Our target was elongation factor 1-beta from a Thermoplasmatales archaeon, a protein of the translation machinery. The site took in an exposed aromatic side chain, F46, a loop carrying D14 and V15, and neighbouring strands.Target sequence: MGKVAIKFKLMPSDVSLNLESIKEQADKIMPHYAKIVKKEISPVAFGLKALFLTVVMPDQSPDEIVEKLEKIEGIESVTVEEVGLI

Starting nanobody: QVQLQESGGGLVQAGGSLRLSCAASGRTSNILAVGWFRQAPGKEREFVAAIFWKTGSTKYVDSVKGRFTISRDNSKNTVYLEMNSLKPEDTAVYYCGALALDVLRNGRRVLYIYWGQGTQVTVSS

Predicted complex (target, then binder):
């Protein structure tokens, strides 16, 4: 019944995407009930880096957040990596 | 599904050159990138080079920069790795990998990696 921390992985379609600029776009699209508490850029595969967002939100489906993040230009896929209770 | 077939491996003396080919078939329209990886005995598979479909951007591991060139033939789904100034340390099985997008029934986008069978490159001193 409390809040959860969910880690999202945002994969770009190309190495040319500036993931630092995506951090700010992520803040703008986040629903009012959710707060980004951590942003990390880390290598993943094929010379690509991914943006990882840790979000605190109510214990409910992350699907709305995934849908919003997938719409950011240059983001190819969004997956949930971890879920943790607070 | 994407199938990958490598070719062009062989035995070459140090300082020599080889060209590897990776032919992609099947559902190739959803490929985002193709890369070359290599695995020496007793080691994990390591990234060598990649080319991205949308922009033609390339990435290389530092140890091959200036010696290896990745390229693509647009009229065929074929990617090449030109290997010049080969060193004994380049000896490995070279694998082609394809990063491809699937869209699931629920509209979710998922990235998947397809692998070829590998081609042996041996560089003698």
């Amino acid at each position: 019944m409390g809040k959860v921390a969910i880690k999202f992985k945002l994969m770009p379609s190309d190495v040319s995407l500036n993931l630092e600029s995506i951090k700010e776009q992520a803040d703008k699209i986040m629903p009012h009930y959710a707060k980004i508490v951590k942003k990390e850029i880390s290598p993943v595969a094929f010379g690509l880096k991914a943006l990882f967002l840790t979000v605190v939100m109510p214990d409910q489906s992350p699907d709305e957040i995934v849908e919003k993040l997938e719409k950011i230009e240059g983001i190819e896929s969004v997956t949930v990596e971890e879920v943790g209770l607070i | 599904q994407v199938q990958l077939q490598e070719s062009g491996g062989g035995l070459v003396q140090a300082g020599g050159s080889l060209r590897l080919s990776c032919a992609a078939s099947g559902r190739t329209s959803n490929i985002l990138a193709v890369g070359w990886f290599r695995q020496a005995p007793g080691k994990e598979r390591e990234f060598v080079a990649a080319i991205f479909w949308k922009t033609g951007s390339t990435k290389y591991v530092d140890s091959v920069k200036g010696r290896f060139t990745i390229s693509r033939d647009n009229s065929k789904n074929t990617v090449y790795l030109e290997m010049n100034s080969l060193k004994p340390e380049d000896t490995a099985v070279y694998y082609c990998g394809a990063l491809a997008l699937d869209v699931l029934r629920n509209g979710r986008r998922v990235l998947y990696i397809y692998w070829g069978q590998g081609t042996q490159v041996t560089v003698s001193s």

Residues are numbered sequentially along each chain, without an antibody numbering scheme. All structures and effects here were computed, not measured, with each effect resting on a model's assessment of the predicted interface. Every variant was compared with the baseline, the best design up to that point, and substitutions always refer to the nanobody.

## Variant 1: position 52

F52M, in CDR2, was predicted to stabilize the complex greatly. The phenylalanine had rested against target D14, V15 and L48; methionine kept the last two and exchanged D14 for S13. Nearby, the nanobody's T55 moved its hydrogen bond from D14 to the S13 backbone. A flexible hydrophobic chain probably fitted this loop better than a rigid ring. This became the baseline.

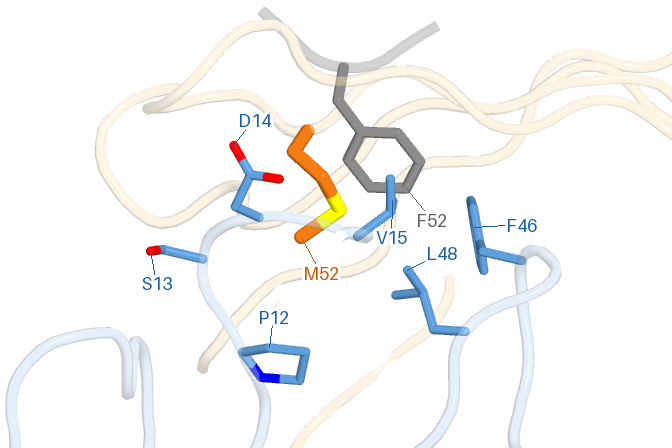
F52M beside target S13, D14, V15 and L48, with the old side chain gray, the new one orange and target residues blue. Dashes in these pictures mark polar contacts in a single prediction; some don't hold up in repeat predictions, and the text doesn't count them.

## Variant 2: positions 33 and 98

Together, A33T in CDR1 and A98S in CDR3 were predicted to destabilize the complex. Threonine met target F46, which alanine had only grazed, while position 98 stayed peripheral. Hydroxyl groups may have been unwelcome in these greasy surroundings, though neither was tested alone.

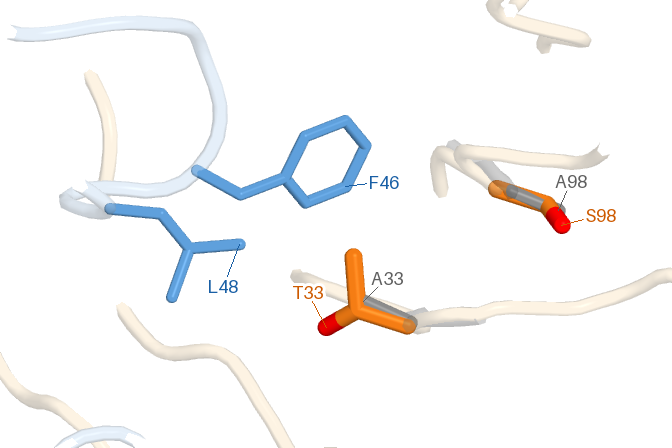
A33T and A98S near target F46 and L48.

## Variant 3: positions 33 and 113

Pairing A33V with I113T in CDR3 was predicted to stabilize the complex. Valine reached both F46 and L48 on the target, and threonine preserved isoleucine's contact with F46. Fuller hydrophobic packing at 33 was a plausible explanation, but the pair shared the credit. Both were carried forward.

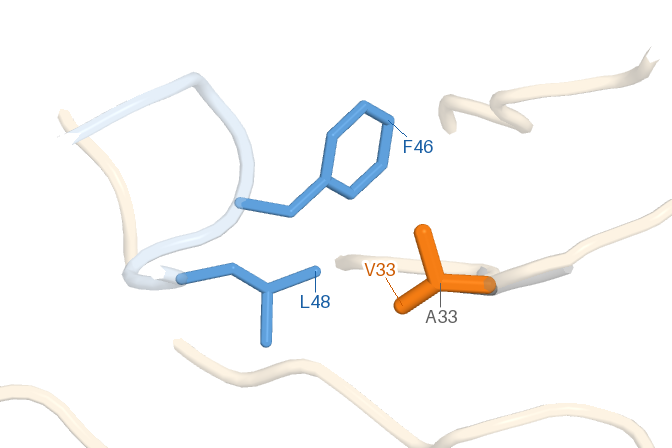
A33V with target F46 and L48.

## Variant 4: positions 55 and 57

The CDR2 substitutions T55R and S57Q were predicted to destabilize the complex severely. Arginine lost threonine's hydrogen bond to the target's S13 backbone. Glutamine kept serine's bond to the V15 backbone and even added one to D14. An extra bond was evidently not enough, perhaps because two long side chains crowded the loop.

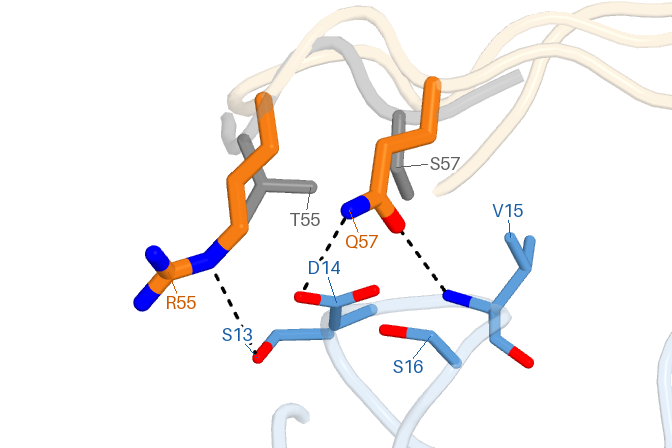
T55R and S57Q along target S13, D14 and V15.

## Variant 5: positions 32 and 113

With L32V in CDR1 and T113L, predicted stability was essentially unchanged. The shorter valine kept target E76 but let go of M11, and leucine touched F46 as threonine had. Contacts elsewhere in CDR3 shifted without net benefit, so the baseline stayed.

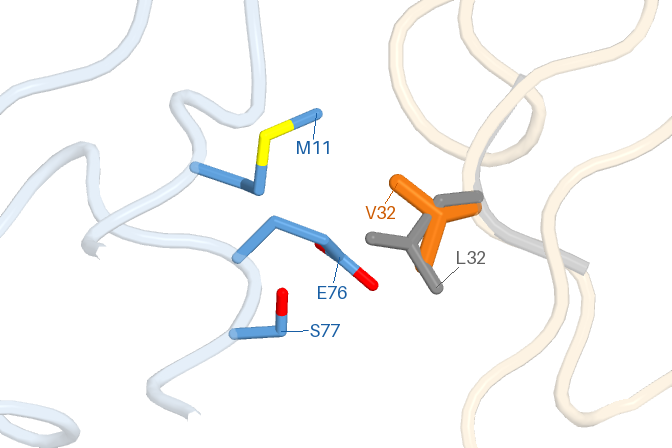
L32V near target M11, E76 and S77.

## Variant 6: positions 32 and 111

L32I, combined with L111D in CDR3, was predicted to stabilize the complex. Position 32 moved from target M11 and E76 to S77. Where leucine had merely leaned on target K9, aspartate formed a salt bridge and also touched T79, despite the like charge of E81 nearby.

The nanobody's R108 and R109 also gained hydrogen bonds to the backbone of target E81 and V80, respectively. Charge pairing may have helped seat CDR3 along this strand, although L32I could have contributed. Both substitutions joined the baseline.

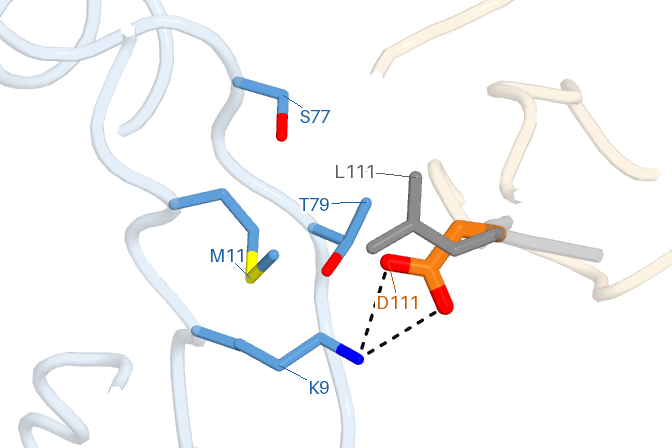
L111D among target K9, M11, S77 and T79.

## Variant 7: position 108

R108F, in CDR3, made no appreciable difference to predicted stability. Arginine's hydrogen bonds to the backbone of target V80 and E81 gave way to ring contacts with P62, V80 and V83. Hydrophobic burial apparently offset the lost bonds. Arginine was retained.

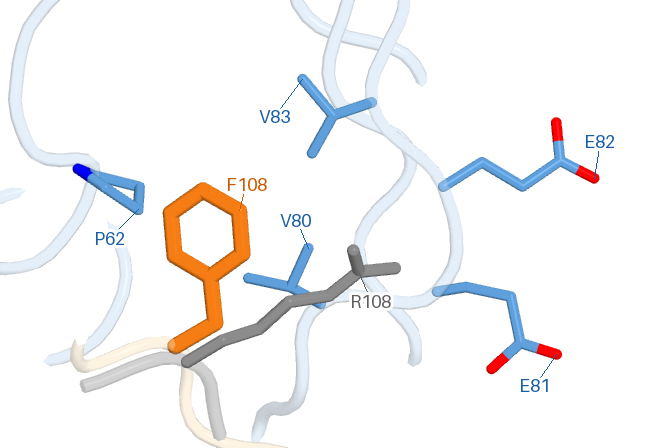
R108F near target P62, V80, E81 and V83.

## Variant 8: positions 33 and 52

The double reversion V33A and M52F was predicted to destabilize the complex sharply. Alanine lost target L48 and scarcely reached F46. Phenylalanine touched more of the target loop than methionine had, adding P12 and D14, a reminder that more contacts need not mean a better fit.

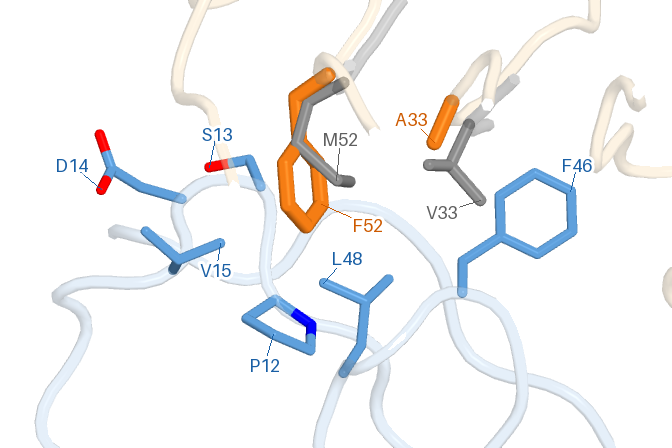
V33A and M52F with the target's P12 to V15 loop, F46 and L48.

## Variant 9: positions 57 and 99

A large predicted destabilization followed S57V and the CDR3 substitution L99I. Valine, having no hydroxyl, lost serine's hydrogen bond to the target's V15 backbone along with the packing there. Isoleucine still met F46 as leucine had. That pointed toward position 57, without excluding a cost at 99.

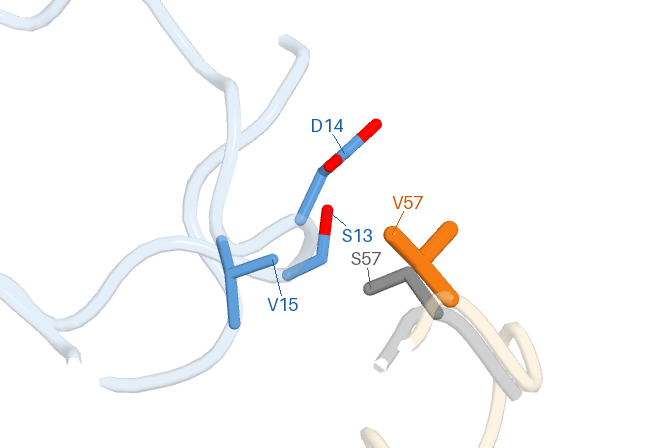
S57V beside target S13, D14 and V15.

## Variant 10: positions 55 and 57

T55V with S57G was predicted to destabilize the complex. Valine resembles threonine in shape and still lay against target S13, but could not hydrogen bond to its backbone. Glycine gave up serine's bond to V15 and hardly touched the loop. Losing both polar anchors was the likely cost.

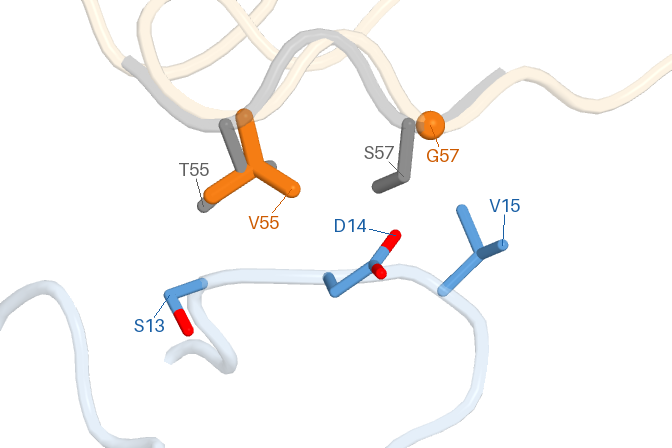
T55V and S57G facing target S13, D14 and V15.

## Variant 11: position 34

On its own, V34S in CDR1 was predicted to destabilize the complex. Both side chains only brushed target F46, so direct contact explained little. Elsewhere, the nanobody's I32 left target S77, M52 left V15, and K54 lost a salt bridge to E76. Valine may have been supporting the binding loops from within.

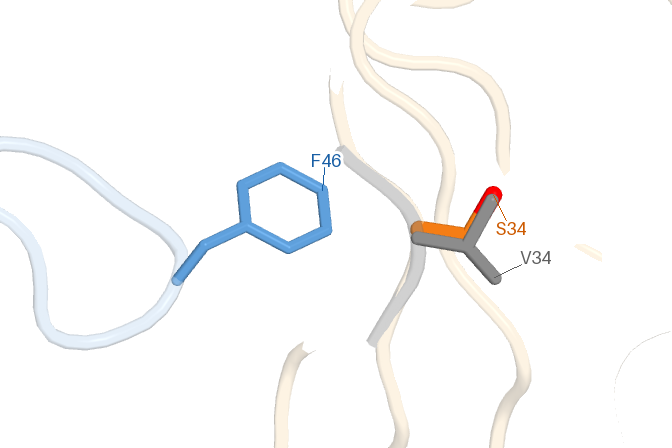
V34S near target F46.

## Variant 12: positions 50 and 111

The model predicted that A50G in CDR2, together with D111S, would destabilize the complex. Glycine removed the methyl group that had touched target F46. Serine gave up the salt bridge to K9 and most of the contact with T79. Either loss could have been responsible.

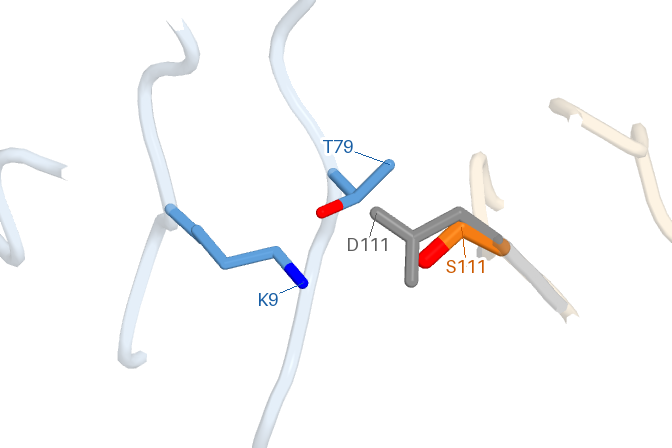
D111S near target K9 and T79.

## Variant 13: position 57

S57A alone was predicted to destabilize the complex greatly. Removing just the hydroxyl eliminated the hydrogen bond to the target's V15 backbone, and both this residue and the nanobody's M52 lost their packing on V15. Serine thus seemed to hold CDR2 against the loop. The contacts did not explain why the earlier glycine variant had suffered less.

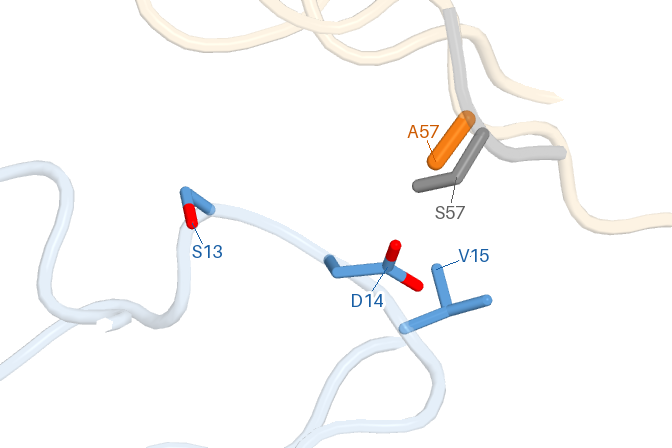
S57A beside target S13, D14 and V15.

## Variant 14: positions 109 and 113

Two CDR3 glycines, R109G and T113G, were predicted to destabilize the complex markedly. Arginine had touched target V66, formed a salt bridge with E70 and bonded backbone to backbone with V80; all of that disappeared. Position 113 lost target F46, and the neighbouring R108 lost its bonds to the strand. Less packing and a floppier loop probably both mattered.

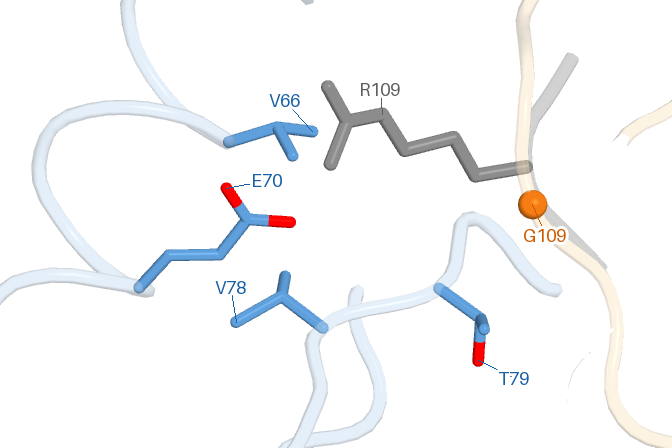
R109G near target V66, E70, V78 and T79.

## Variant 15: positions 97 and 99

For G97D and L99G in CDR3, the predicted destabilization was large. Aspartate pressed a charge against target F46, which glycine had hardly reached, while position 99 surrendered most of its contact with that ring. Trading hydrophobic cover for a partly buried charge was probably costly.

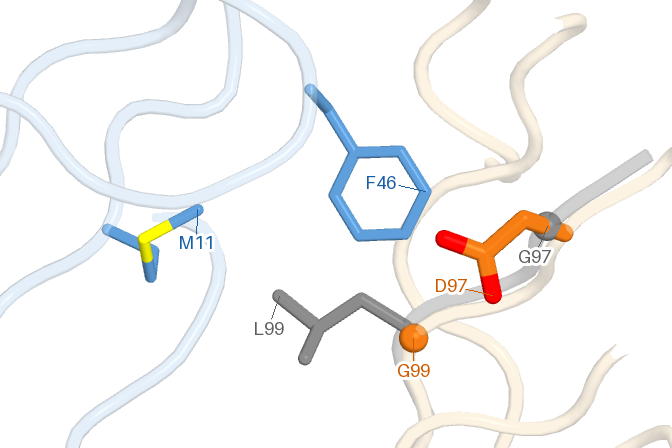
G97D and L99G near target M11 and F46.

## Variant 16: positions 52 and 111

Restoring two starting residues through M52F and D111L was predicted to destabilize the complex. The ring again spread along target P12 to V15, and leucine replaced the K9 salt bridge with nonpolar contacts to K9 and M11. This agreed with the earlier results at both positions, without separating their effects.

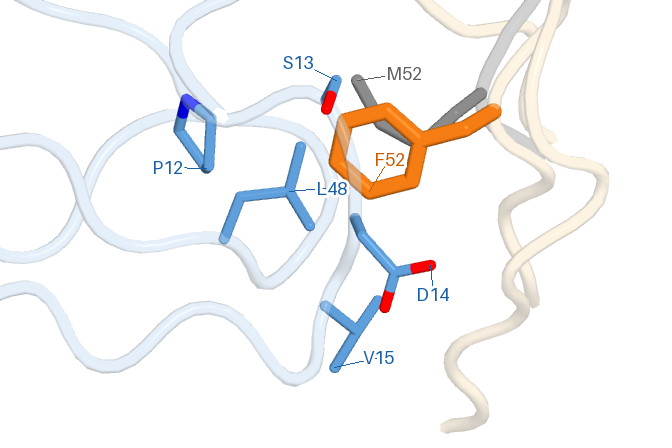
M52F against the target's P12 to V15 loop and L48.

## Variant 17: position 109

R109P left predicted stability about where it was. Proline lost the salt bridge to target E70 but, unlike glycine, kept the V66 contact and the backbone hydrogen bond with V80, while also meeting T79. Packing and backbone placement therefore seemed more important here than charge. The baseline kept arginine.

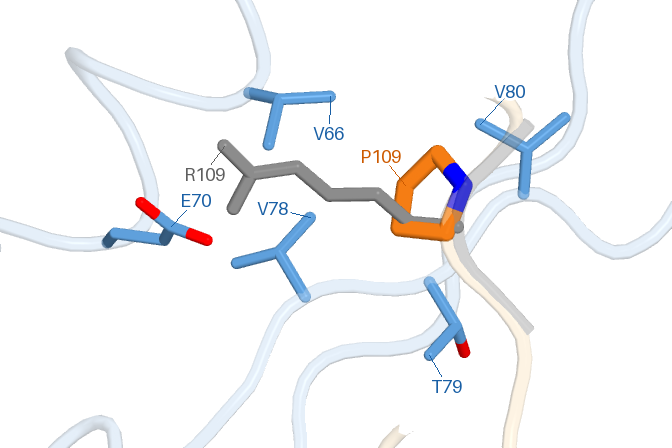
R109P among target V66, E70, T79 and V80.

## Variant 18: position 98

A98L was predicted neither to stabilize nor to destabilize the complex appreciably. Leucine, like alanine, made only glancing contact with target F46, suggesting that the added bulk pointed away from the interface. It was not adopted.

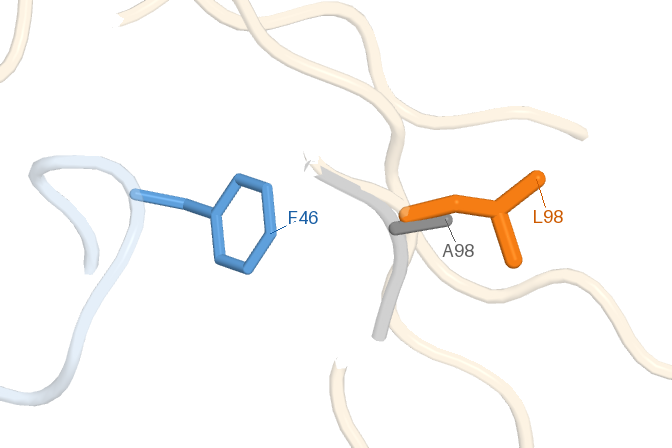
A98L near target F46.

## Variant 19: positions 33 and 34

V33T and V34P together were predicted to destabilize the complex strongly. Threonine kept target F46 but lost L48. Proline remained peripheral, yet the nanobody's I32, M52 and D111 each shed a contact. Proline may have distorted the supporting strand, compounding the polar change at 33.

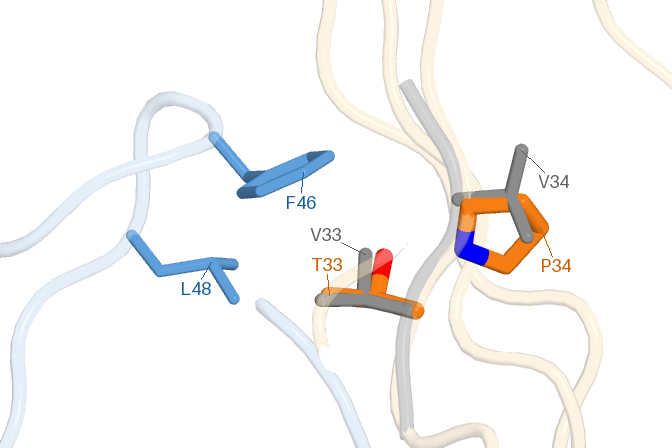
V33T and V34P near target F46 and L48.

## The final design

The best design overall was variant 6, carrying L32I, A33V, F52M, L111D and I113T. Its complex was predicted to be far more stable than the starting one, with a confidently modelled interface.

Final nanobody: QVQLQESGGGLVQAGGSLRLSCAASGRTSNIIVVGWFRQAPGKEREFVAAIMWKTGSTKYVDSVKGRFTISRDNSKNTVYLEMNSLKPEDTAVYYCGALALDVLRNGRRVDYTYWGQGTQVTVSS

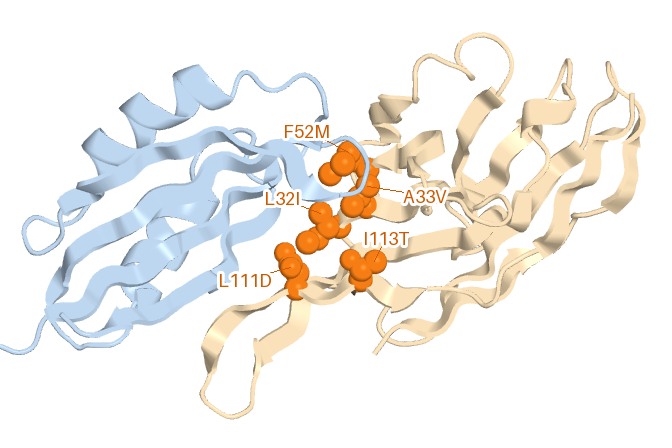
The whole final complex, with the target pale blue, the nanobody pale orange and side chains that differ from the start as orange spheres.

## What this target wants

The predictions favored a largely hydrophobic enclosure for target F46, built from the nanobody's V33, A50, L99 and framework residues F37 and F47. Position 113 completed it and accepted threonine or leucine. At the target's S13 to V15 loop, they favored flexible methionine at 52 and small hydroxyl side chains at 55 and 57, with serine 57 the best-supported choice. Along the target's strands, they favored aspartate at 111 opposite K9, and a residue at 109 that preserved packing and the backbone bond to V80. Positions 98 and 108 tolerated the hydrophobic replacements tried.

They disfavored phenylalanine at 52, any tested replacement of serine 57, and serine at 34. Judging from paired substitutions, it also seemed best to avoid new charge against target F46, bulk at 55, proline at 34, and glycine in place of side chains that reached the target.